# Shaping a nanobody against ribosomal protein uS15

A methionine on one helix of our target has nanobody side chains gathered all around it. The target is the small ribosomal subunit protein uS15 from Neorickettsia, or possibly one domain of it. All structures and outcomes here come from computation, not experiment.

Target sequence: MVDEKAEVIKKFRTADNDTGSAFVQVALFTRRINNLTRHLQGFKKDYSSRLGLLKIISKRRRLLNYLAKNDCQGCKNLMEMLDIRK

Starting nanobody: QVQLVESGGGLVQAGGSLRLSCAVSGRTDDLLAMGWFRQAPGKEREFVAGITLVSDKTYVADSAKGRFTISRDNAKNSVYLQMDSLKPEDTALYYCAAALVLNPYGFREAGSYDYWGQGTQVTVSS

Co-folded model of the target and the binder:
Amino acid sequence: MVDEKAEVIKKFRTADNDTGSAFVQVALFTRRINNLTRHLQGFKKDYSSRLGLLKIISKRRRLLNYLAKNDCQGCKNLMEMLDIRK
Amino acid sequence: QVQLVESGGGLVQAGGSLRLSCAVSGRTDDLLAMGWFRQAPGKEREFVAGITLVSDKTYVADSAKGRFTISRDNAKNSVYLQMDSLKPEDTALYYCAAALVLNPYGFREAGSYDYWGQGTQVTVSS
């Protein structure tokens, strides 16, 4: 039996550098979003950080839209892994 | 540039518990996932449990579901595997692993992990 799991891992790493980069960027933006959200719970009047948070959320949304068009199943899996809601 | 050191292994009777620890050091800011794998003599390395470092989403292998719990402590840069209701078939060398990329198709695959510890032995006697 061909190792289908190994083929999936190899395909992910070699098939589409733009898609792979977008997966990484979504994860990194999600980390920044979570950190800023936590910060703002304690500093609600930090409007500069609040504007930055909104910008990062918008950037992540654009990347998720790109991923949904180009790799729908990967996008769904990533959103589950990162606990992302629409 | 990332070092992983496992500890907490040992000899325990069936039905007992152990808590494994994985100390993470070096350039840890880029890590996106941590996992525990195990390898018994003559068998392939298999996934046990994993956690995403962004959202703390956890995954546990079916063979360990309900018995093992993965967690982490950001303040100590450590990841833990709480193992309860241990069975002789849990006897293996347990490895901590870390990943720079969240692989949406292969989170449970050893090939998705970039850094590995040397392992800590867990032996469960009947």

Numbering runs sequentially along each chain, not by an antibody scheme. The methionine is target M81, and the nanobody's CDR2 and CDR3 loops meet over it and neighboring L82. CDR3 continues toward target F23, G74 and D71, while CDR1 lies by target R31. Each mutant carries one replacement in the nanobody and is compared with the best design so far.

## 1. G111V

Would G111V in CDR3 be a step backward for this binder?

Result: No, the prediction is more like standing still. Glycine makes no steady contact, whereas valine packs against target I9. A new hydrophobic contact does not automatically pay, and G111 stays.

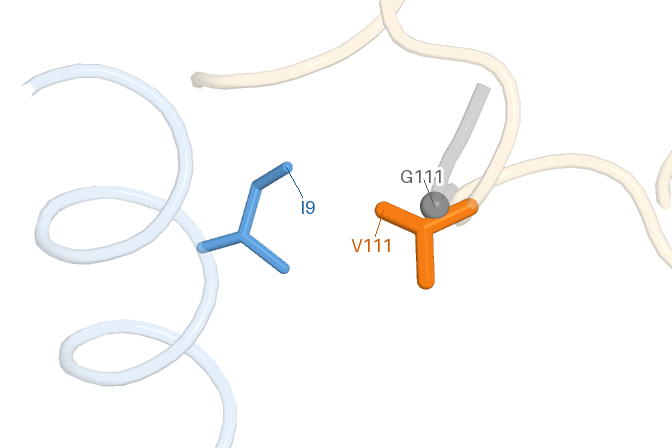
G111V beside target I9, with the old side chain gray, the new one orange and target residues blue. In every panel, a dashed line is a polar contact in that particular model; the discussion ignores those that don't recur across predictions.

## 2. P104N

Is P104N in CDR3 likely to strengthen binding?

Result: No, it is predicted to weaken it greatly. Proline lies against target F12, F23 and G74, and its backbone hydrogen-bonds to N77. With asparagine, no reliable pose emerges. The ring probably supplies both a nonpolar surface and a fixed bend that a flexible amide cannot. P104 stays.

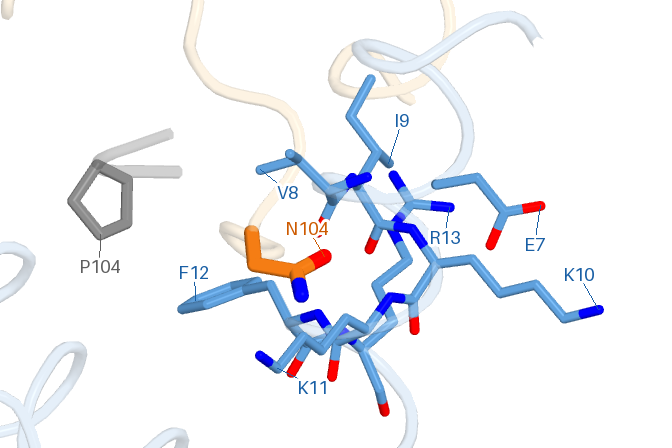
P104N laid onto the earlier pose, with target residues E7 through R13.

## 3. Y105G

Is Y105G in CDR3 likely to be harmful to binding?

Result: Yes, it is predicted to be very harmful. Tyrosine rests on target D71, Q73 and G74, hydrogen-bonding to D71 and the backbone of G74. The glycine mutant cannot be placed with confidence. Losing the side chain, loosening the loop or both could be responsible. We keep Y105.

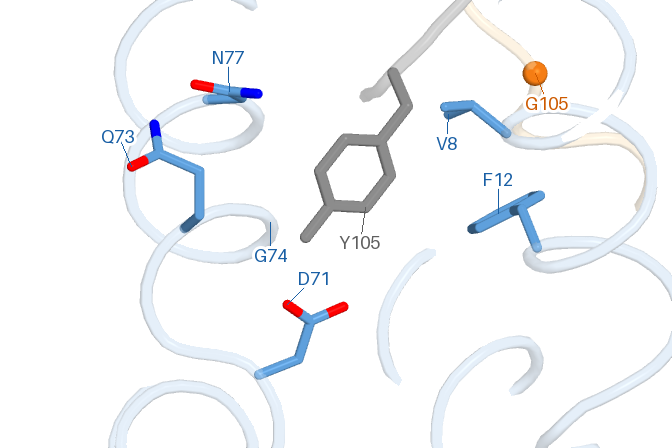
Y105G laid onto the earlier pose, with target V8, F12, D71, Q73, G74 and N77.

## 4. D29E

Would D29E in CDR1 set this binder back?

Result: No, it is predicted to hold its ground. Both residues hydrogen-bond to target R31 through their backbone, so lengthening the acidic side chain plausibly matters little. D29 remains.

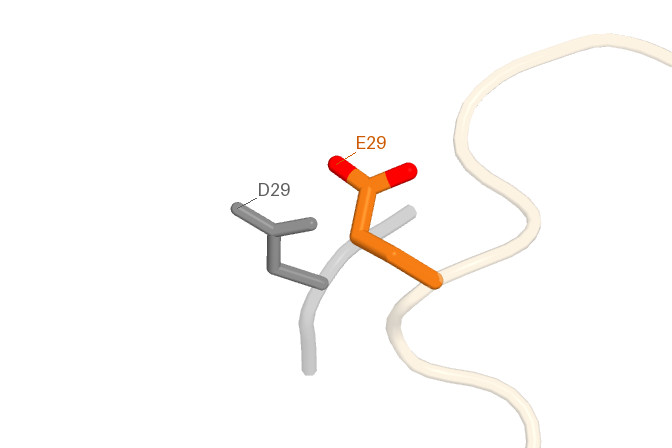
D29E, with no target residue close enough to be drawn.

## 5. G106R

Is G106R in CDR3 likely to strengthen binding?

Result: Yes, the model predicts that it does. Neither glycine nor arginine touches the target steadily, so contacts do not explain the gain. Replacing glycine might restrain the loop, but that is conjecture. R106 is carried forward.

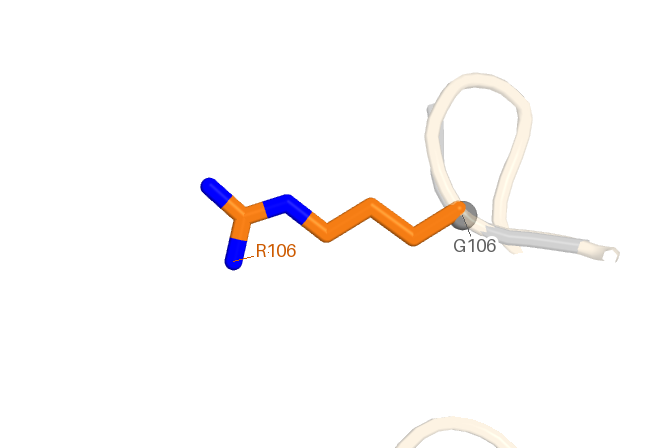
G106R with the old binder laid onto the new pose and no target residue near enough to draw.

## 6. F107V

Is F107V in CDR3 likely to harm binding?

Result: Yes, harm is predicted. Both side chains pack against target M81, but valine is smaller. An aromatic face pairs well with methionine's polarizable sulfur and probably covers it more fully. F107 stays.

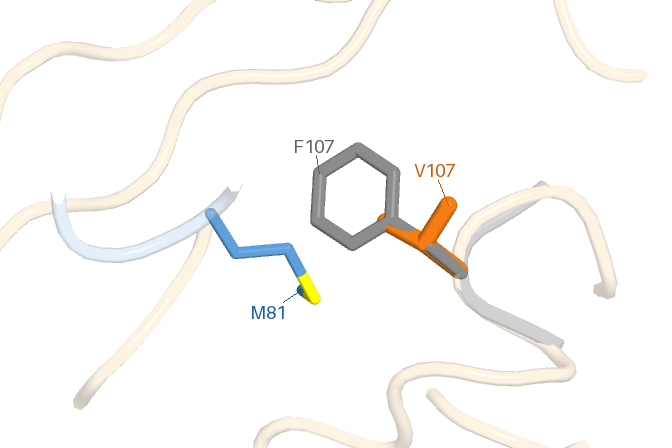
F107V beside target M81.

## 7. L102Y

Would L102Y in CDR3 be a step backward?

Result: Yes, predicted binding worsens sharply. Leucine nestles against target M81 and L82, matching their nonpolar character. Tyrosine leaves the model without a dependable pose, perhaps because its long, rigid ring fits this spot poorly. We retain L102.

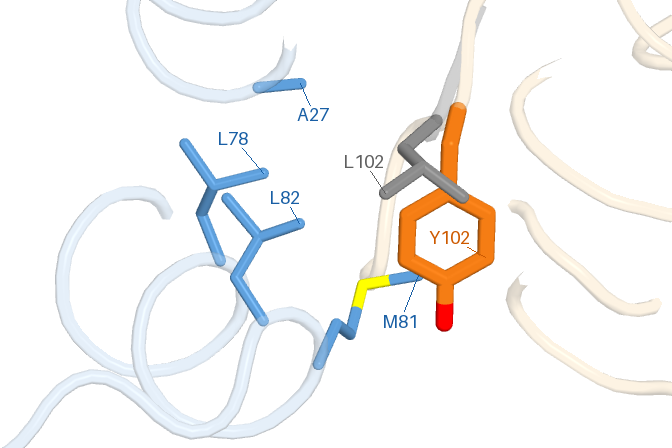
L102Y laid onto the earlier pose, with target A27, L78, M81 and L82.

## 8. L31Q

Is L31Q in CDR1 likely to strengthen binding?

Result: No, predicted binding is far weaker. Nanobody L31 hydrogen-bonds through its backbone to target R31, and the glutamine mutant finds no convincing pose. Glutamine offers the same backbone, so that contact alone cannot explain the loss. Leucine's side chain may help hold CDR1 in shape, and it stays.

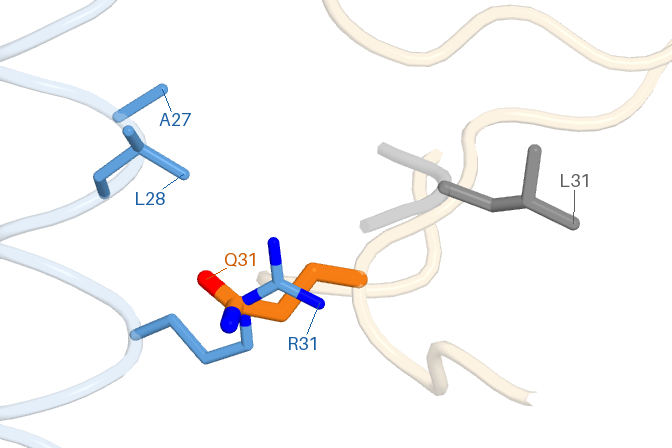
L31Q laid onto the earlier pose, with target A27, L28 and R31.

## 9. Y105S

Is Y105S in CDR3 likely to be harmful to binding?

Result: Yes, severely so in the prediction. Serine retains a hydroxyl, yet no trustworthy pose replaces tyrosine's hold on target D71, Q73 and G74. Together with Y105G, this suggests that the ring itself matters, both for packing and for carrying the hydroxyl far enough out. Y105 remains.

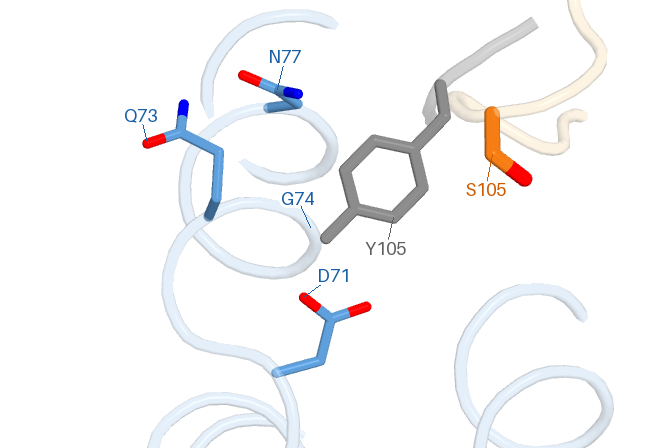
Y105S with target D71, Q73, G74 and N77.

## 10. T52V

Would T52V in CDR2 be a step backward for this binder?

Result: No, it is a predicted step forward. Threonine packs on target M81 and hydrogen-bonds to its backbone. Valine, nearly the same shape, keeps the packing and gives up the bond. Burying a hydroxyl costs it its contacts with water, so a methyl group may be the better bargain beside methionine. V52 joins R106 in the best design so far.

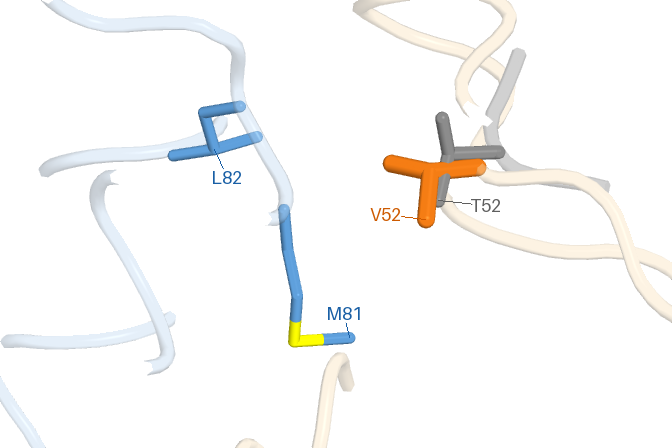
T52V beside target M81 and L82.

## 11. L32V

Is L32V in CDR1 likely to strengthen binding?

Result: No, the model expects weaker binding. Leucine packs against target A27, while valine loses that contact and only grazes target R31. Reaching a small alanine probably takes the longer side chain. L32 stays.

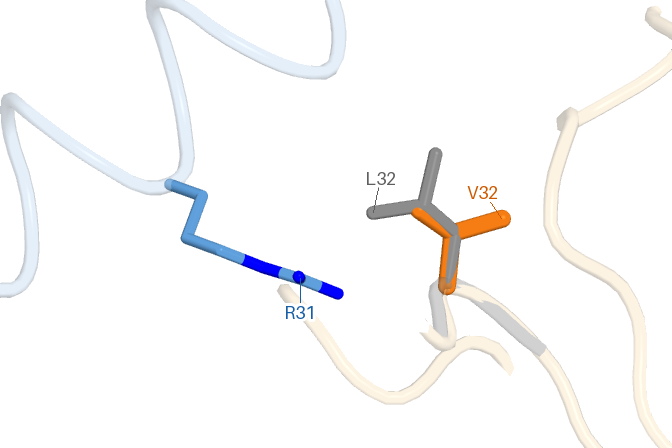
L32V near target R31, with the old binder laid onto the new pose.

## 12. V54Y

Is V54Y in CDR2 likely to hurt binding?

Result: Yes, it is predicted to hurt badly. Valine sits against target T30, R31 and L82, with a backbone hydrogen bond to N34. Tyrosine touches all these residues but loses that bond.

The changes spread. Nanobody D30 takes over from D29 in bonding to target R31, S55 leaves target L82, and P104 loses its bond to target N77. New packing of K57 on target E80 and Y59 on target M81 does not compensate. The bulky ring seems to shift the whole fit, so V54 stays.

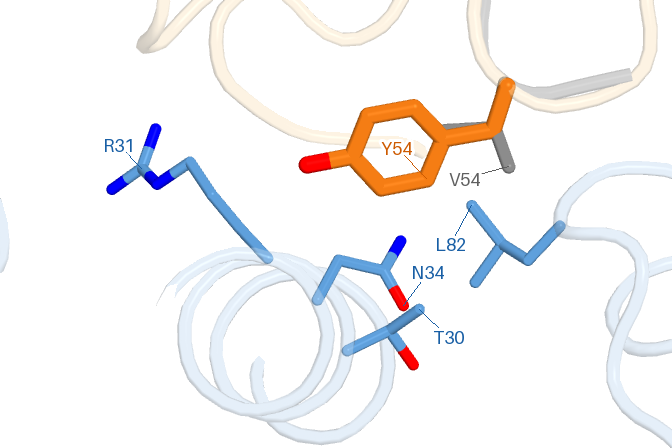
V54Y with target T30, R31, N34 and L82, the old binder laid onto the new pose.

## 13. V101T

Would V101T in CDR3 set this binder back?

Result: No, predicted binding moves forward. Threonine packs on target V24 just as valine does. Elsewhere, nanobody K57 gains packing on target M81 and D83, and Y59 on M81, while P104 loses its backbone bond to target N77. A similarly sized but more polar residue may let the binder settle differently, though the local contact does not show why. T101 is carried forward.

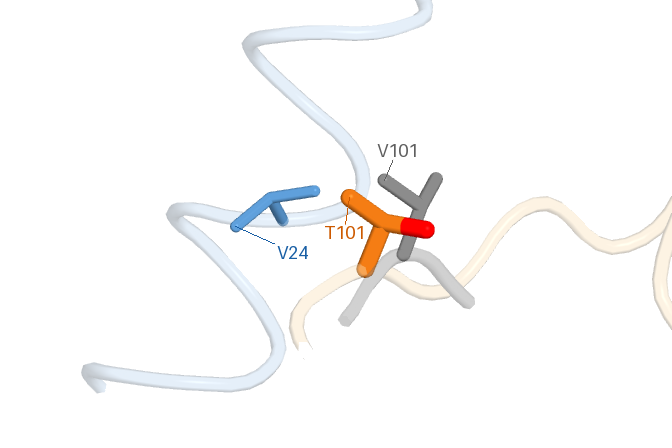
V101T beside target V24.

## 14. S55P

Is S55P in CDR2 likely to strengthen binding?

Result: No, it is predicted to weaken it. Serine hydrogen-bonds to the backbone of target M81 and packs on L82. Proline touches target L82 and D83 but has no hydrogen to donate. Nanobody V52 also leaves target M81, and K57 trades packing on target D83 for a bond to the E80 backbone. The missing donor and a stiffer loop may both contribute. S55 remains.

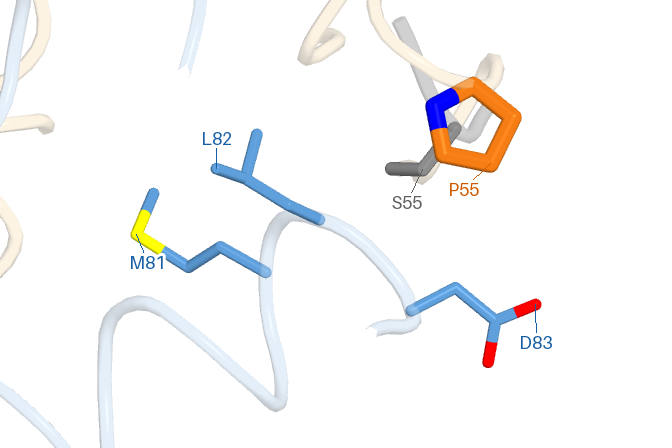
S55P with target M81, L82 and D83.

## 15. T101L

Is T101L in CDR3 likely to be harmful to binding?

Result: Yes, the predicted harm is large. Leucine keeps the contact with target V24 and adds F12. Nanobody Q1 gains a hydrogen bond to target E4, and P104 regains its bond to N77. However, nanobody L32, K57 and Y59 lose their packing on target A27, D83 and M81, respectively. Since valine and threonine both fare better, this position seems to need a compact side chain. T101 stays.

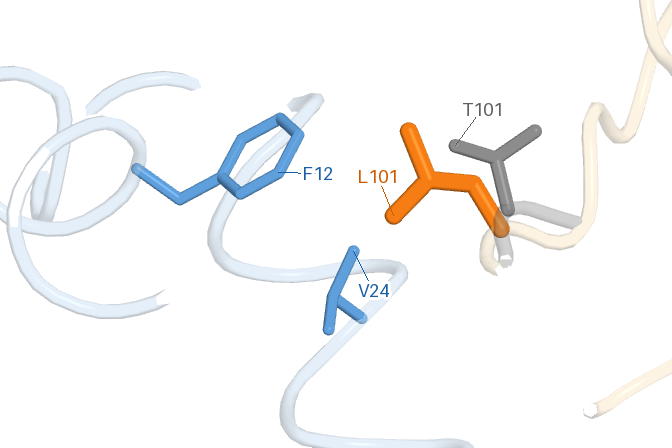
T101L with target F12 and V24, the old binder laid onto the new pose.

## 16. L102Y

Would L102Y be a step backward now that V52 and T101 are in place?

Result: Yes, predicted binding worsens. This time tyrosine is placed, keeping leucine's contacts with target M81 and L82 and adding L78. But nanobody K57 loses contact with target M81, and P104 with target G74. The ring seems to fit only at the expense of other contacts, so L102 remains.

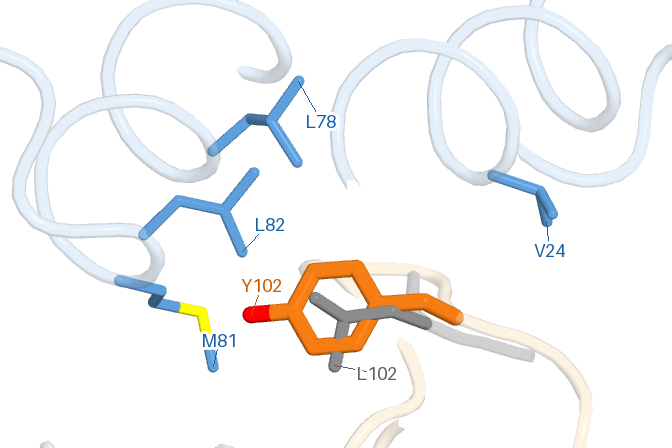
L102Y with target V24, L78, M81 and L82, the old binder laid onto the new pose.

## 17. Y59R

Is Y59R in CDR2 likely to strengthen binding?

Result: No, the predicted effect is about neutral. Tyrosine's packing on target M81 gives way to a salt bridge between arginine and target E80. Water competes for charged groups, which may make this an even trade. Y59 is kept.

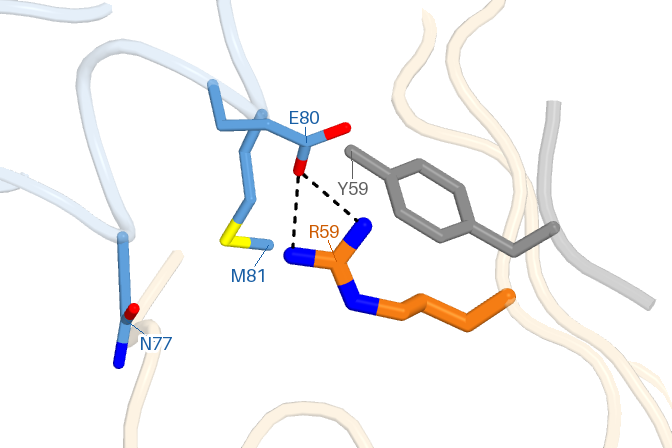
Y59R with target N77, E80 and M81.

## 18. K57H

Is K57H in CDR2 likely to harm binding?

Result: No, it is predicted to be roughly neutral. Lysine packs on target M81 and D83, and histidine on E80 and M81. Either apparently serves to flank the methionine, and K57 stays.

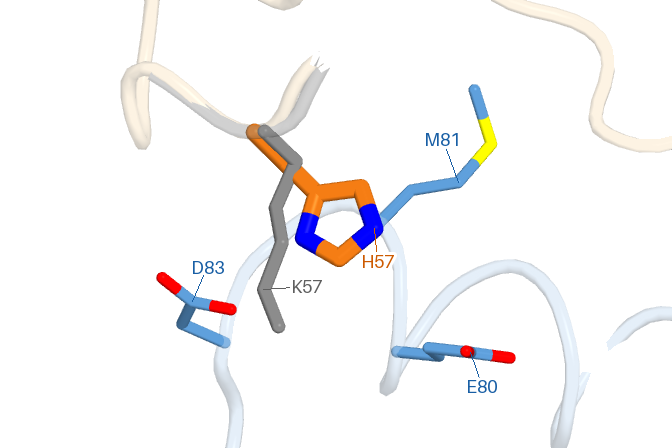
K57H with target E80, M81 and D83.

## The best design overall

The final nanobody carries T52V, V101T and G106R. Its interface is modelled with confidence, and it is predicted to bind far better than the starting design.

Final sequence: QVQLVESGGGLVQAGGSLRLSCAVSGRTDDLLAMGWFRQAPGKEREFVAGIVLVSDKTYVADSAKGRFTISRDNAKNSVYLQMDSLKPEDTALYYCAAALTLNPYRFREAGSYDYWGQGTQVTVSS

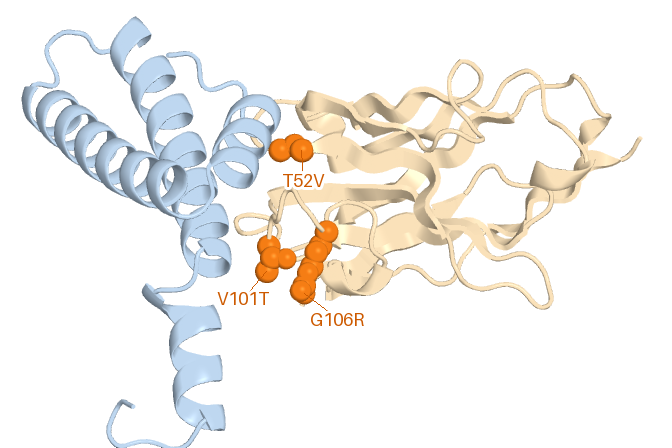
The final complex, with the target pale blue, the binder pale orange and the side chains that differ from the start as orange spheres.

## What does this target want from a binder?

The predictions favor a close-fitting, largely nonpolar cover over target M81 and L82. On the nanobody, that means valine at 52 and 54, leucine at 102 and an aromatic ring at 107, with serine at 55 bonding to the target backbone. Positions 57 and 59 tolerate the alternatives tried.

Further along the site, they favor proline at 104 against target F23 and G74, and tyrosine at 105 reaching target D71. Position 101 prefers compact threonine beside target V24. Leucines are favored at 31 and 32 in CDR1, and arginine over glycine at 106, though it makes no steady contact.

The changes to avoid, by these predictions, are added bulk at 54, 101 or 102, smaller side chains at 32, 105 or 107, polar amides at 31 or 104, and proline at 55. An extra contact is no guarantee of progress, especially when it unseats the contacts already there.